A phenylalanine on one helix of this heme-binding protein from Pseudomonadota lay at the middle of the site, with two arginines close by and loops on either side.

The target sequence: MAIEEPNFKILVDDGGLEIRSYDEYVVAETVVEGSFDTASRKGFRRIAGYIFGENTNSIGQSEKIQMTAPVTVKPDNEGWVLHFVMPSNYDMSQLPVPNNNSILLKKIEAHLAAVIIFSGFTTDAKIQNKTEELKVWLEKRNFKIAGPQQIARYNDPFTLPWLRRNEIIFKVTTGK

The starting 64-residue minibinder: SKEEREARLLAKKREKILEKYGKDNTVTLYPGRITDGRLAFLVDLVTKDGKVWHWIELVDPNDQ

Computed backbone of the complex, before any changes:
Amino acid sequence: MAIEEPNFKILVDDGGLEIRSYDEYVVAETVVEGSFDTASRKGFRRIAGYIFGENTNSIGQSEKIQMTAPVTVKPDNEGWVLHFVMPSNYDMSQLPVPNNNSILLKKIEAHLAAVIIFSGFTTDAKIQNKTEELKVWLEKRNFKIAGPQQIARYNDPFTLPWLRRNEIIFKVTTGK
Amino acid sequence: SKEEREARLLAKKREKILEKYGKDNTVTLYPGRITDGRLAFLVDLVTKDGKVWHWIELVDPNDQ
């Protein structure tokens, strides 16, 4: 069995270009200022602390929460929003409260997403080219982009490039 | 005990991760589990030029 990801159904599958219908899920969210890498490191460590015991449950004890994939980072004004997905067997009422008040538990409602899946490196040029490919593909499919670009990387830095799974993800709505 | 066995598996995997990545990078490891109960590390890696990588490294339950 693989590492748990947010549940979805594939509505359109066109050779690495997909429309997905995501079920609702819960995230631990933190917003961090700075460069992408500085903010990613700080936000990641903050939420990792929550996952691994910097929390308080309904009986006053700390819990360790199981890990899922992916961790996502998306831009927000002058900083970055990091999300860690909570295991699907939890709902909001079952999750322990973060001890760090910079962490917010947040329900992500069920939604549609457009995704391009690709291997190789995640250079700025590659991401730009894949994003444009996804947007061109969407123009023919009556979907409207409804949120910021998200980039997901599922592998360690030494995974052979052709074995990597990278994704560019946008929330979408039907165009009407 | 199960706890002692799991601690030994984690220690061995930690050593392997640090051997593979730790010479050239700053590595922080958070031991835990994935949702099917398998042991894993959540890995925070920072390269010498400051790039950040995060992934989950599974622990082989049969590795002794």

All structures and binding effects here were computed, and only experiment could confirm them.

The binder laid three strands across the target's Phe44, Arg41 and Arg45 and the Met67 loop, while its helix reached the target's Asp156, Pro157 and Phe158.

The first step was V52Y, on the binder's third strand. Valine had packed on the target's Asp37 and Arg41, its backbone hydrogen-bonding to Asp37 and Arg153. After the swap, the binder was predicted to gain affinity over the start. Tyrosine kept those contacts and added the target's Ser40 and Phe44, probably because a ring covered more of the helix. This became the working design.

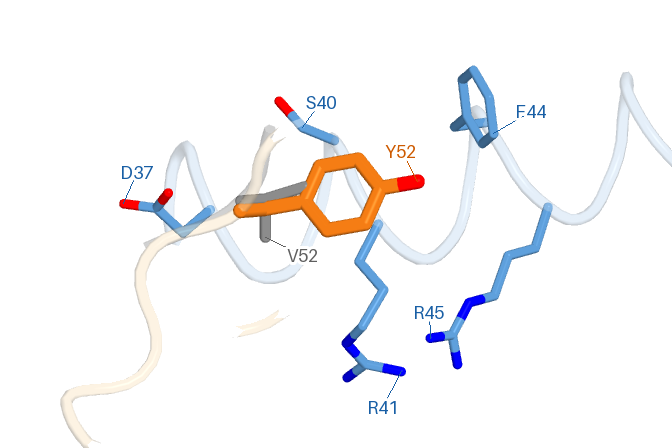
V52Y beside the target's Asp37, Ser40, Arg41 and Phe44, with the old side chain gray, the new one orange and target residues blue. Each close-up shows one of several predicted models, with close polar atoms joined by dashes; a bond that most other predictions lack is treated as absent in the text.

Next came R38Q, F41D and V43I on the second strand. Arg38 had hydrogen-bonded to the backbone of the target's Met1, while Phe41 and Val43 only grazed the target's Met67 and Phe44. Predicted affinity worsened sharply. No reliable pose emerged, leaving the cause open, and the swaps were dropped.

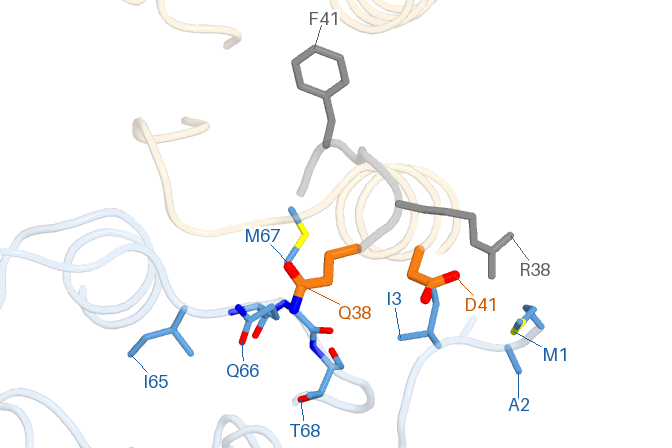
R38Q and F41D, laid onto the earlier pose, near the target's Met1 and Met67.

I34T, F41Y and Y52F followed. Ile34 had rested on the target's Ile3, Phe41 had brushed its Met67, and Tyr52 had covered its helix. Against the working design, this variant was modelled to bind tighter. Thr34 and Tyr41 made the same contacts as before, Phe52 still lay on the target's Ser40, Arg41 and Phe44, and the binder's Asp44 gained a salt bridge to Arg41. The hydroxyl at 52 seemed dispensable, though no single swap could be credited. All three were carried forward.

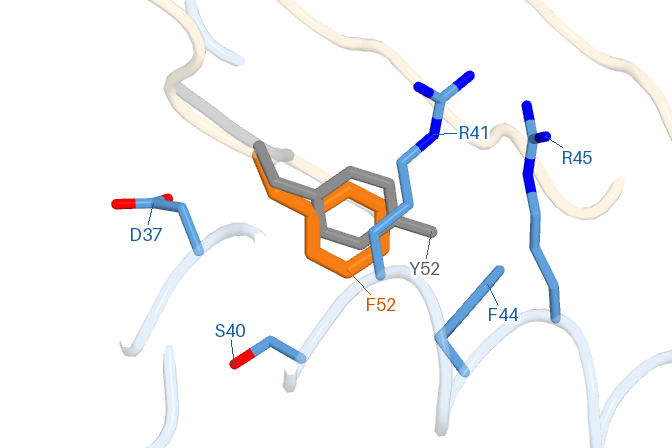
Y52F among the target's Asp37, Ser40, Arg41 and Phe44.

V43W replaced a second-strand valine that scarcely reached the target's Phe44. Following it, the complex showed impaired predicted binding. Tryptophan made no firmer contact, and the binder lost its links from Lys20 to Phe158, Tyr21 to Asp156 and Asp44 to Arg41. The bulk may have unsettled its neighbours here, and valine stayed.

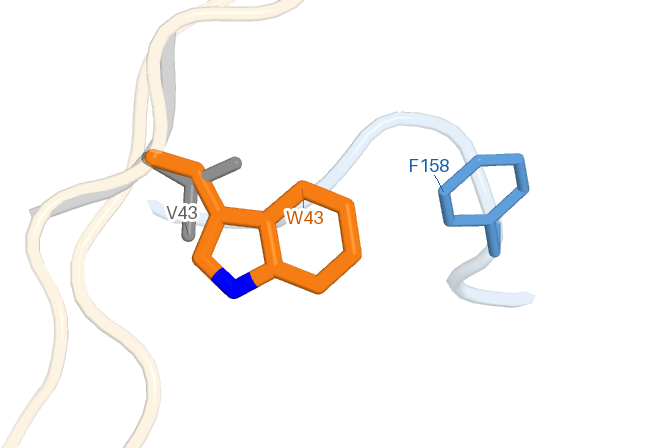
V43W with the target's Phe158.

The next step combined K20Q, F52W and L58W. Lys20, on the binder's helix, had packed on the target's Phe158, Phe52 on the target's helix, and Leu58 faintly on its Ile3. If tested, this variant would be expected to trail the working design. Both tryptophans packed on the target, but Gln20 made no lasting contact. Losing lysine's long chain against the ring may have contributed. None was kept.

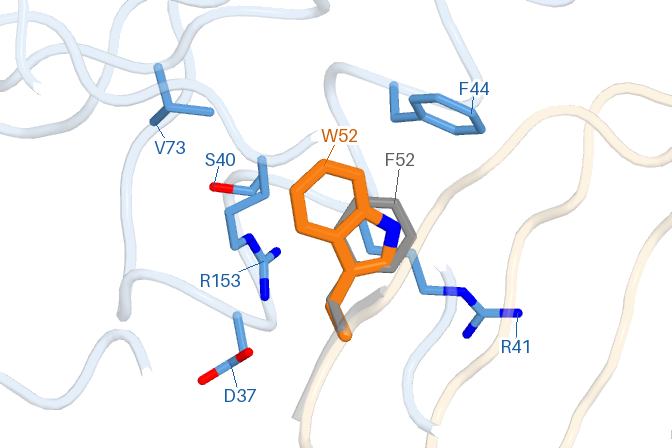
F52W near the target's Asp37, Ser40, Arg41 and Phe44.

G32T altered a first-strand glycine lying just within reach of the target's Phe52 and Met67. Afterwards, the binder showed a large predicted loss of affinity. Threonine packed on both, but the binder's Tyr30, Thr35 and Ala40 lost the target's Ala48, Gln66 and Met67, respectively. The branched side chain probably wedged the surfaces apart, and glycine remained.

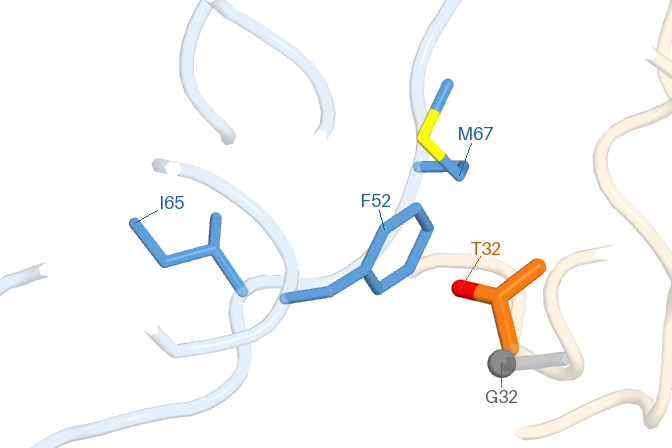
G32T beside the target's Phe52, Ile65 and Met67.

T26A, T35I and R38L each removed a polar group. Thr26 had skimmed the target's Arg41, the loop residue Thr35 had hydrogen-bonded to its Glu4 and packed on Gln66 and Pro87, and Arg38 had held its Met1 backbone. Computed affinity fell steeply. The variant had no dependable pose and was discarded. Neither isoleucine nor leucine could supply the old hydrogen bonds, a plausible cause.

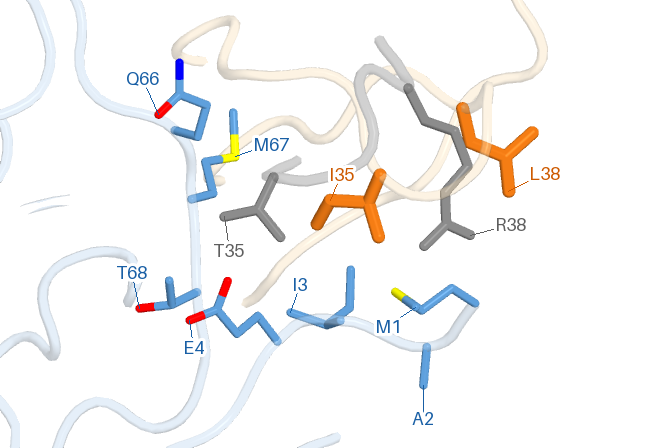
T35I and R38L, laid onto the earlier pose, near the target's Met1, Glu4 and Gln66.

Y21F, R38K and Y41H came next. Tyr21 had hydrogen-bonded to the target's Asp156 and packed on Pro157 and Phe158, Arg38 had bonded to its Met1, and Tyr41 had grazed its Met67. This variant was predicted to bind far more weakly than the working design. Phe21 kept the packing without the hydrogen bond, Lys38 hardly reached Met1, and His41 remained marginal. These conservative swaps seemingly cost useful polar contacts, and were set aside.

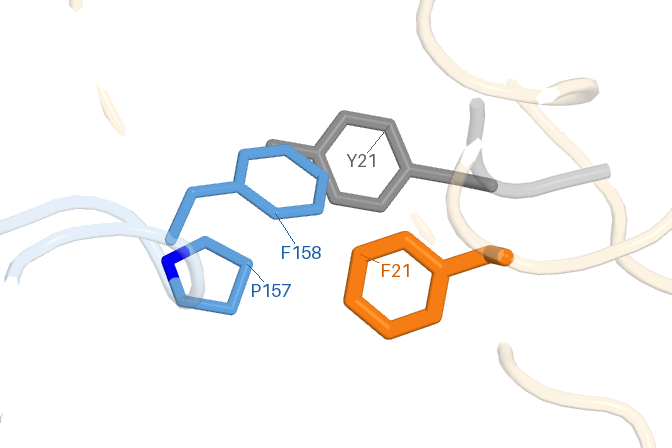
Y21F by the target's Pro157 and Phe158, with the old binder laid onto the new pose.

D44N neutralized a second-strand aspartate that had formed salt bridges with the target's Arg41 and Arg45. The complex then showed poorer modelled binding. Asparagine still packed on the target's Phe44 but lost both bridges. With shape nearly unchanged, charge was the likely reason, and aspartate stayed.

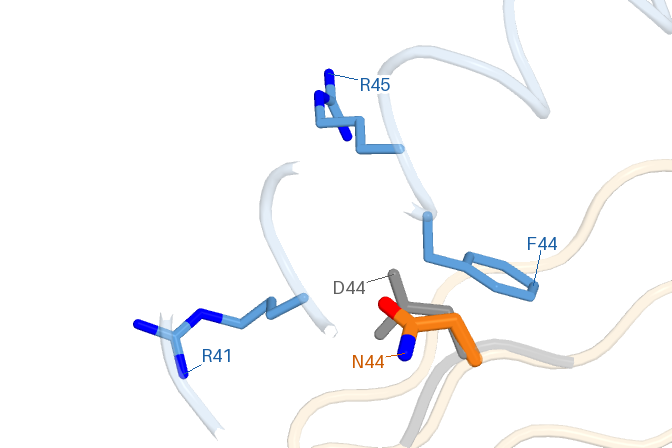
D44N facing the target's Arg41, Phe44 and Arg45.

V43W returned with W53F and E57S. Val43 had barely met the target, Trp53 had packed on its Arg153, Asp156 and Pro157, and Glu57 had sat near the like-charged Asp156. In a test, this variant would be expected to come out ahead of the working design. Trp43 now packed on Pro157, Phe53 made no steady contact, and Ser57 hydrogen-bonded to Asp156, although the binder's Tyr21 lost its bond there and Asp44 its bridge to Arg41. Since V43W alone had hurt, the smaller ring at 53 perhaps made room, while serine relieved repulsion. All three joined the working design.

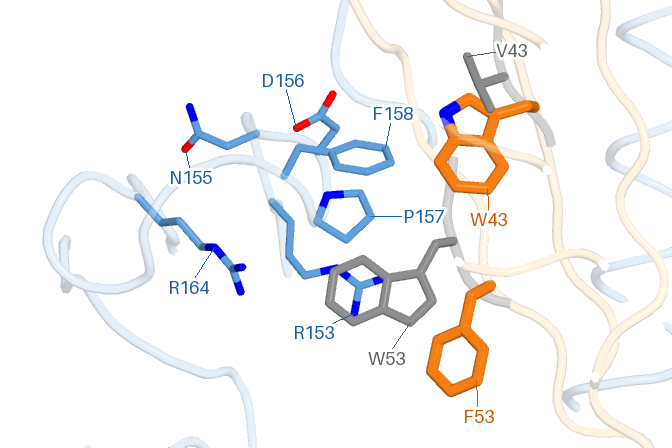
W53F and V43W near the target's Arg153, Asp156, Pro157 and Phe158.

K13T shortened a lysine on the binder's helix that only brushed the target's Asp156 and Phe158. After it, predicted affinity was about level with the working design. Threonine made no persistent contact, suggesting that the position mattered little. Lysine was retained.

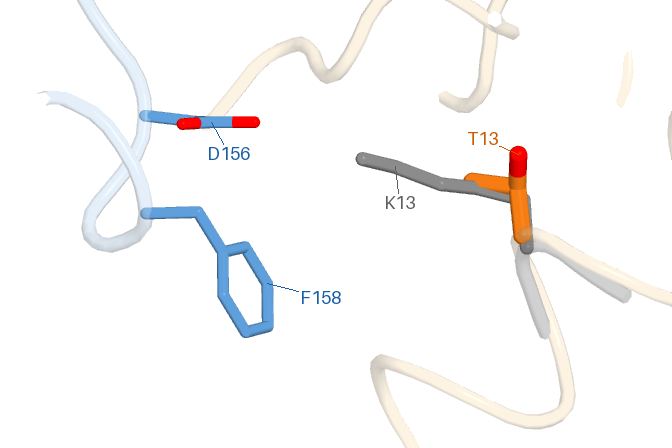
K13T near the target's Asp156 and Phe158.

Y21L replaced the ring packed on the target's Pro157 and Phe158. Computed affinity was roughly maintained. Leucine touched both only lightly, but the binder's Trp43 picked up Phe158, possibly compensating. Tyrosine stayed.

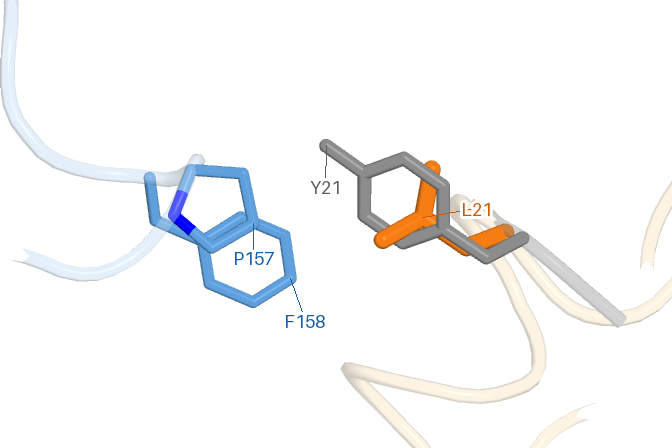
Y21L beside the target's Pro157 and Phe158.

K20A, F52I and S57H changed residues that had contacted the target's Phe158, its helix and its Asp156, respectively. Set against the working design, the variant was modelled to bind much more weakly. Ala20 kept its packing and His57 its hydrogen bond, but Ile52 lost the target's Arg41 and Phe44 and the backbone bond to Asp37. That made the missing ring the likeliest cause, though it was not isolated. Nothing carried over.

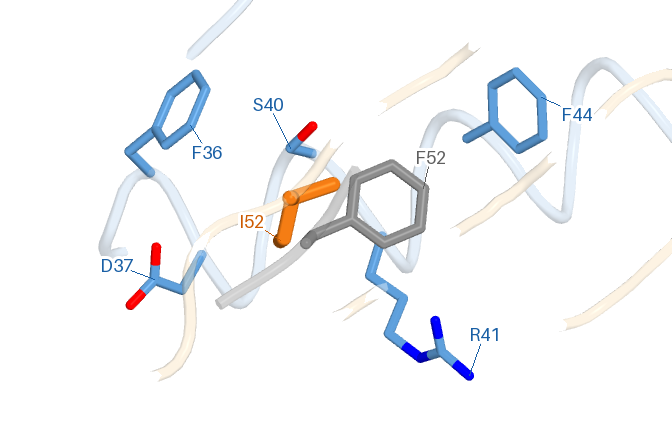
F52I among the target's Asp37, Ser40, Arg41 and Phe44.

P31A, R38M and V46P followed. Pro31 had skirted the target's Phe52 and Met67, Arg38 had bonded to the backbone of its Met1 and Ala2, and Val46 had packed on its Arg41. Predicted binding was severely impaired. No trustworthy pose was found, and the swaps were dropped. Methionine lacked arginine's hydrogen-bond donors, and proline could have disrupted the second strand.

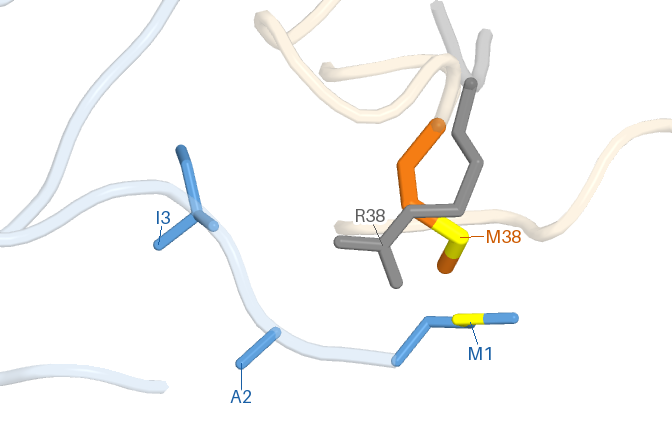
R38M near the target's Met1, Ala2 and Ile3.

R33Y, K51Y and F52W were tried together. Arg33 had paired backbone to backbone with the target's Met67, Lys51 had formed a salt bridge with its Asp37, and Phe52 had bonded to and packed on that aspartate. If tested, the variant would be expected to fall far behind. Tyr33 preserved the pairing, but both Tyr51 and Trp52 lost Asp37, and the binder's helix shed contacts with Pro157 and Phe158. Loosening at both places probably contributed, and the working design stood.

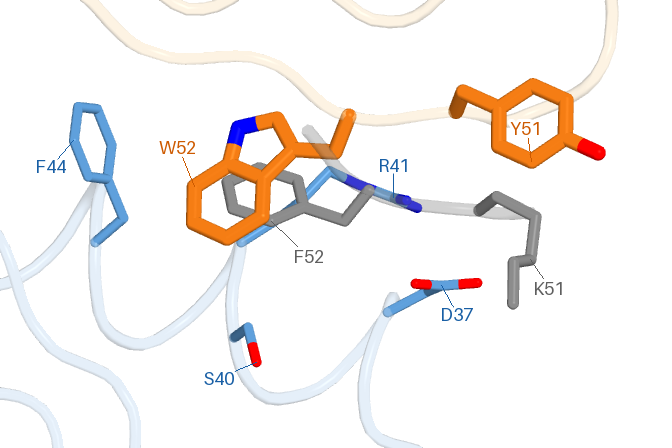
F52W and K51Y near the target's Asp37, Ser40, Arg41 and Phe44.

W43V, F52V and S57A shrank side chains that had engaged the target's Pro157, helix and Asp156, respectively. The binder then showed a large computed drop in affinity. Val43 lost Pro157, Val52 lost Ser40 and Phe44, and Ala57 left Asp156. The loss agreed with the earlier gains at these positions but could not be divided among the swaps, which were discarded.

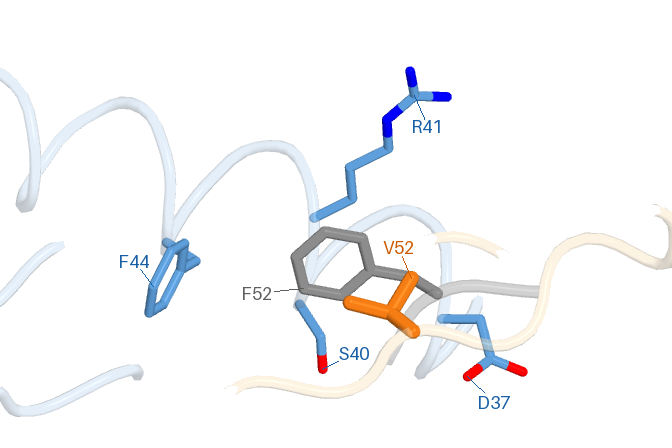
F52V beside the target's Asp37, Ser40, Arg41 and Phe44.

K13A, A40G and K51Y came next. Lys13 had been peripheral, the second-strand Ala40 had packed on the target's Met67, and Lys51 had bridged to its Asp37. Predicted affinity worsened greatly. Ala13 made no steady contact, Tyr51 touched Asp37 without a charge, and both Gly40 and the binder's Leu42 slipped from Met67. As K13T had been tolerated, the other two swaps were likelier causes. None was kept.

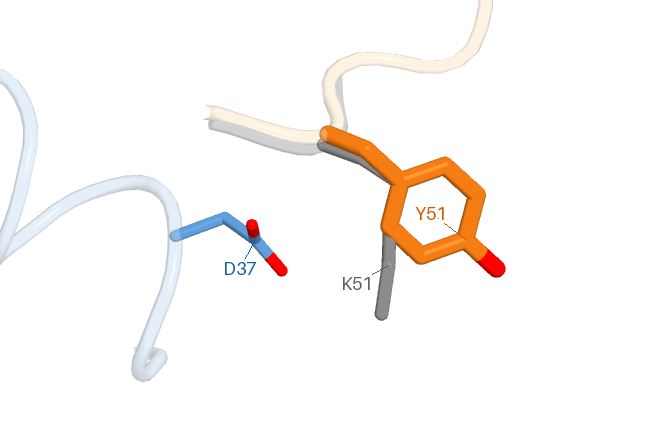
K51Y with the target's Asp37.

A40Y, Y41R and D44S altered the second strand, where Ala40 had packed on the target's Met67, Tyr41 had grazed it, and Asp44 had paired with the target's Arg45. This variant was predicted to bind far more weakly than the working design. It had no reliable pose, so crowding at Met67 and the lost charge remained conjectures. The swaps were dropped.

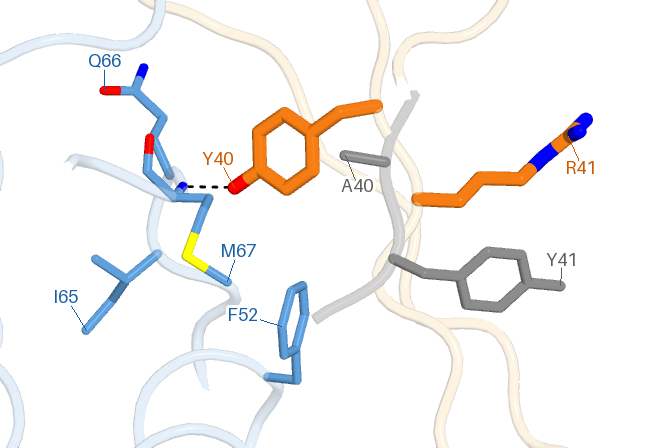
A40Y and Y41R, laid onto the earlier pose, near the target's Phe52, Gln66 and Met67.

The best design carried I34T, F41Y, V43W, V52F, W53F and E57S, and was predicted to bind far better than the start, with a confidently modelled interface.

Its sequence: SKEEREARLLAKKREKILEKYGKDNTVTLYPGRTTDGRLAYLWDLVTKDGKFFHWISLVDPNDQ

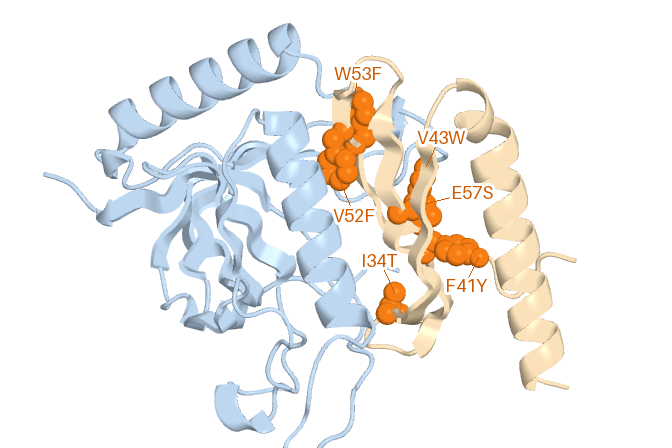
The final complex, with the target pale blue, the binder pale orange and side chains that differ from the start as orange spheres.

On the target's helix, the predictions favored a phenylalanine or tyrosine ring at binder position 52 over Arg41 and Phe44, an acid at 44 facing the arginines and, less certainly, lysine at 51 opposite Asp37. At the target's Met67 they favored a close fit from the binder's Gly32 and Ala40, with Leu42 packed alongside. At the target's N-terminus, the binder's Thr35 and Arg38 supplied hydrogen bonds. Every variant lacking Arg38 fared far worse, though it was never changed alone.

Around the target's Asp156 to Phe158, the predictions favored nonpolar packing and the binder's Trp43, Phe53 and Ser57 as a set, with some freedom at 13 and 21. They argued against a branched side chain at 32, neutralizing 44, adding Trp43 by itself and, more tentatively, placing an aliphatic residue or tryptophan at 52 or an acid beside the target's Asp156.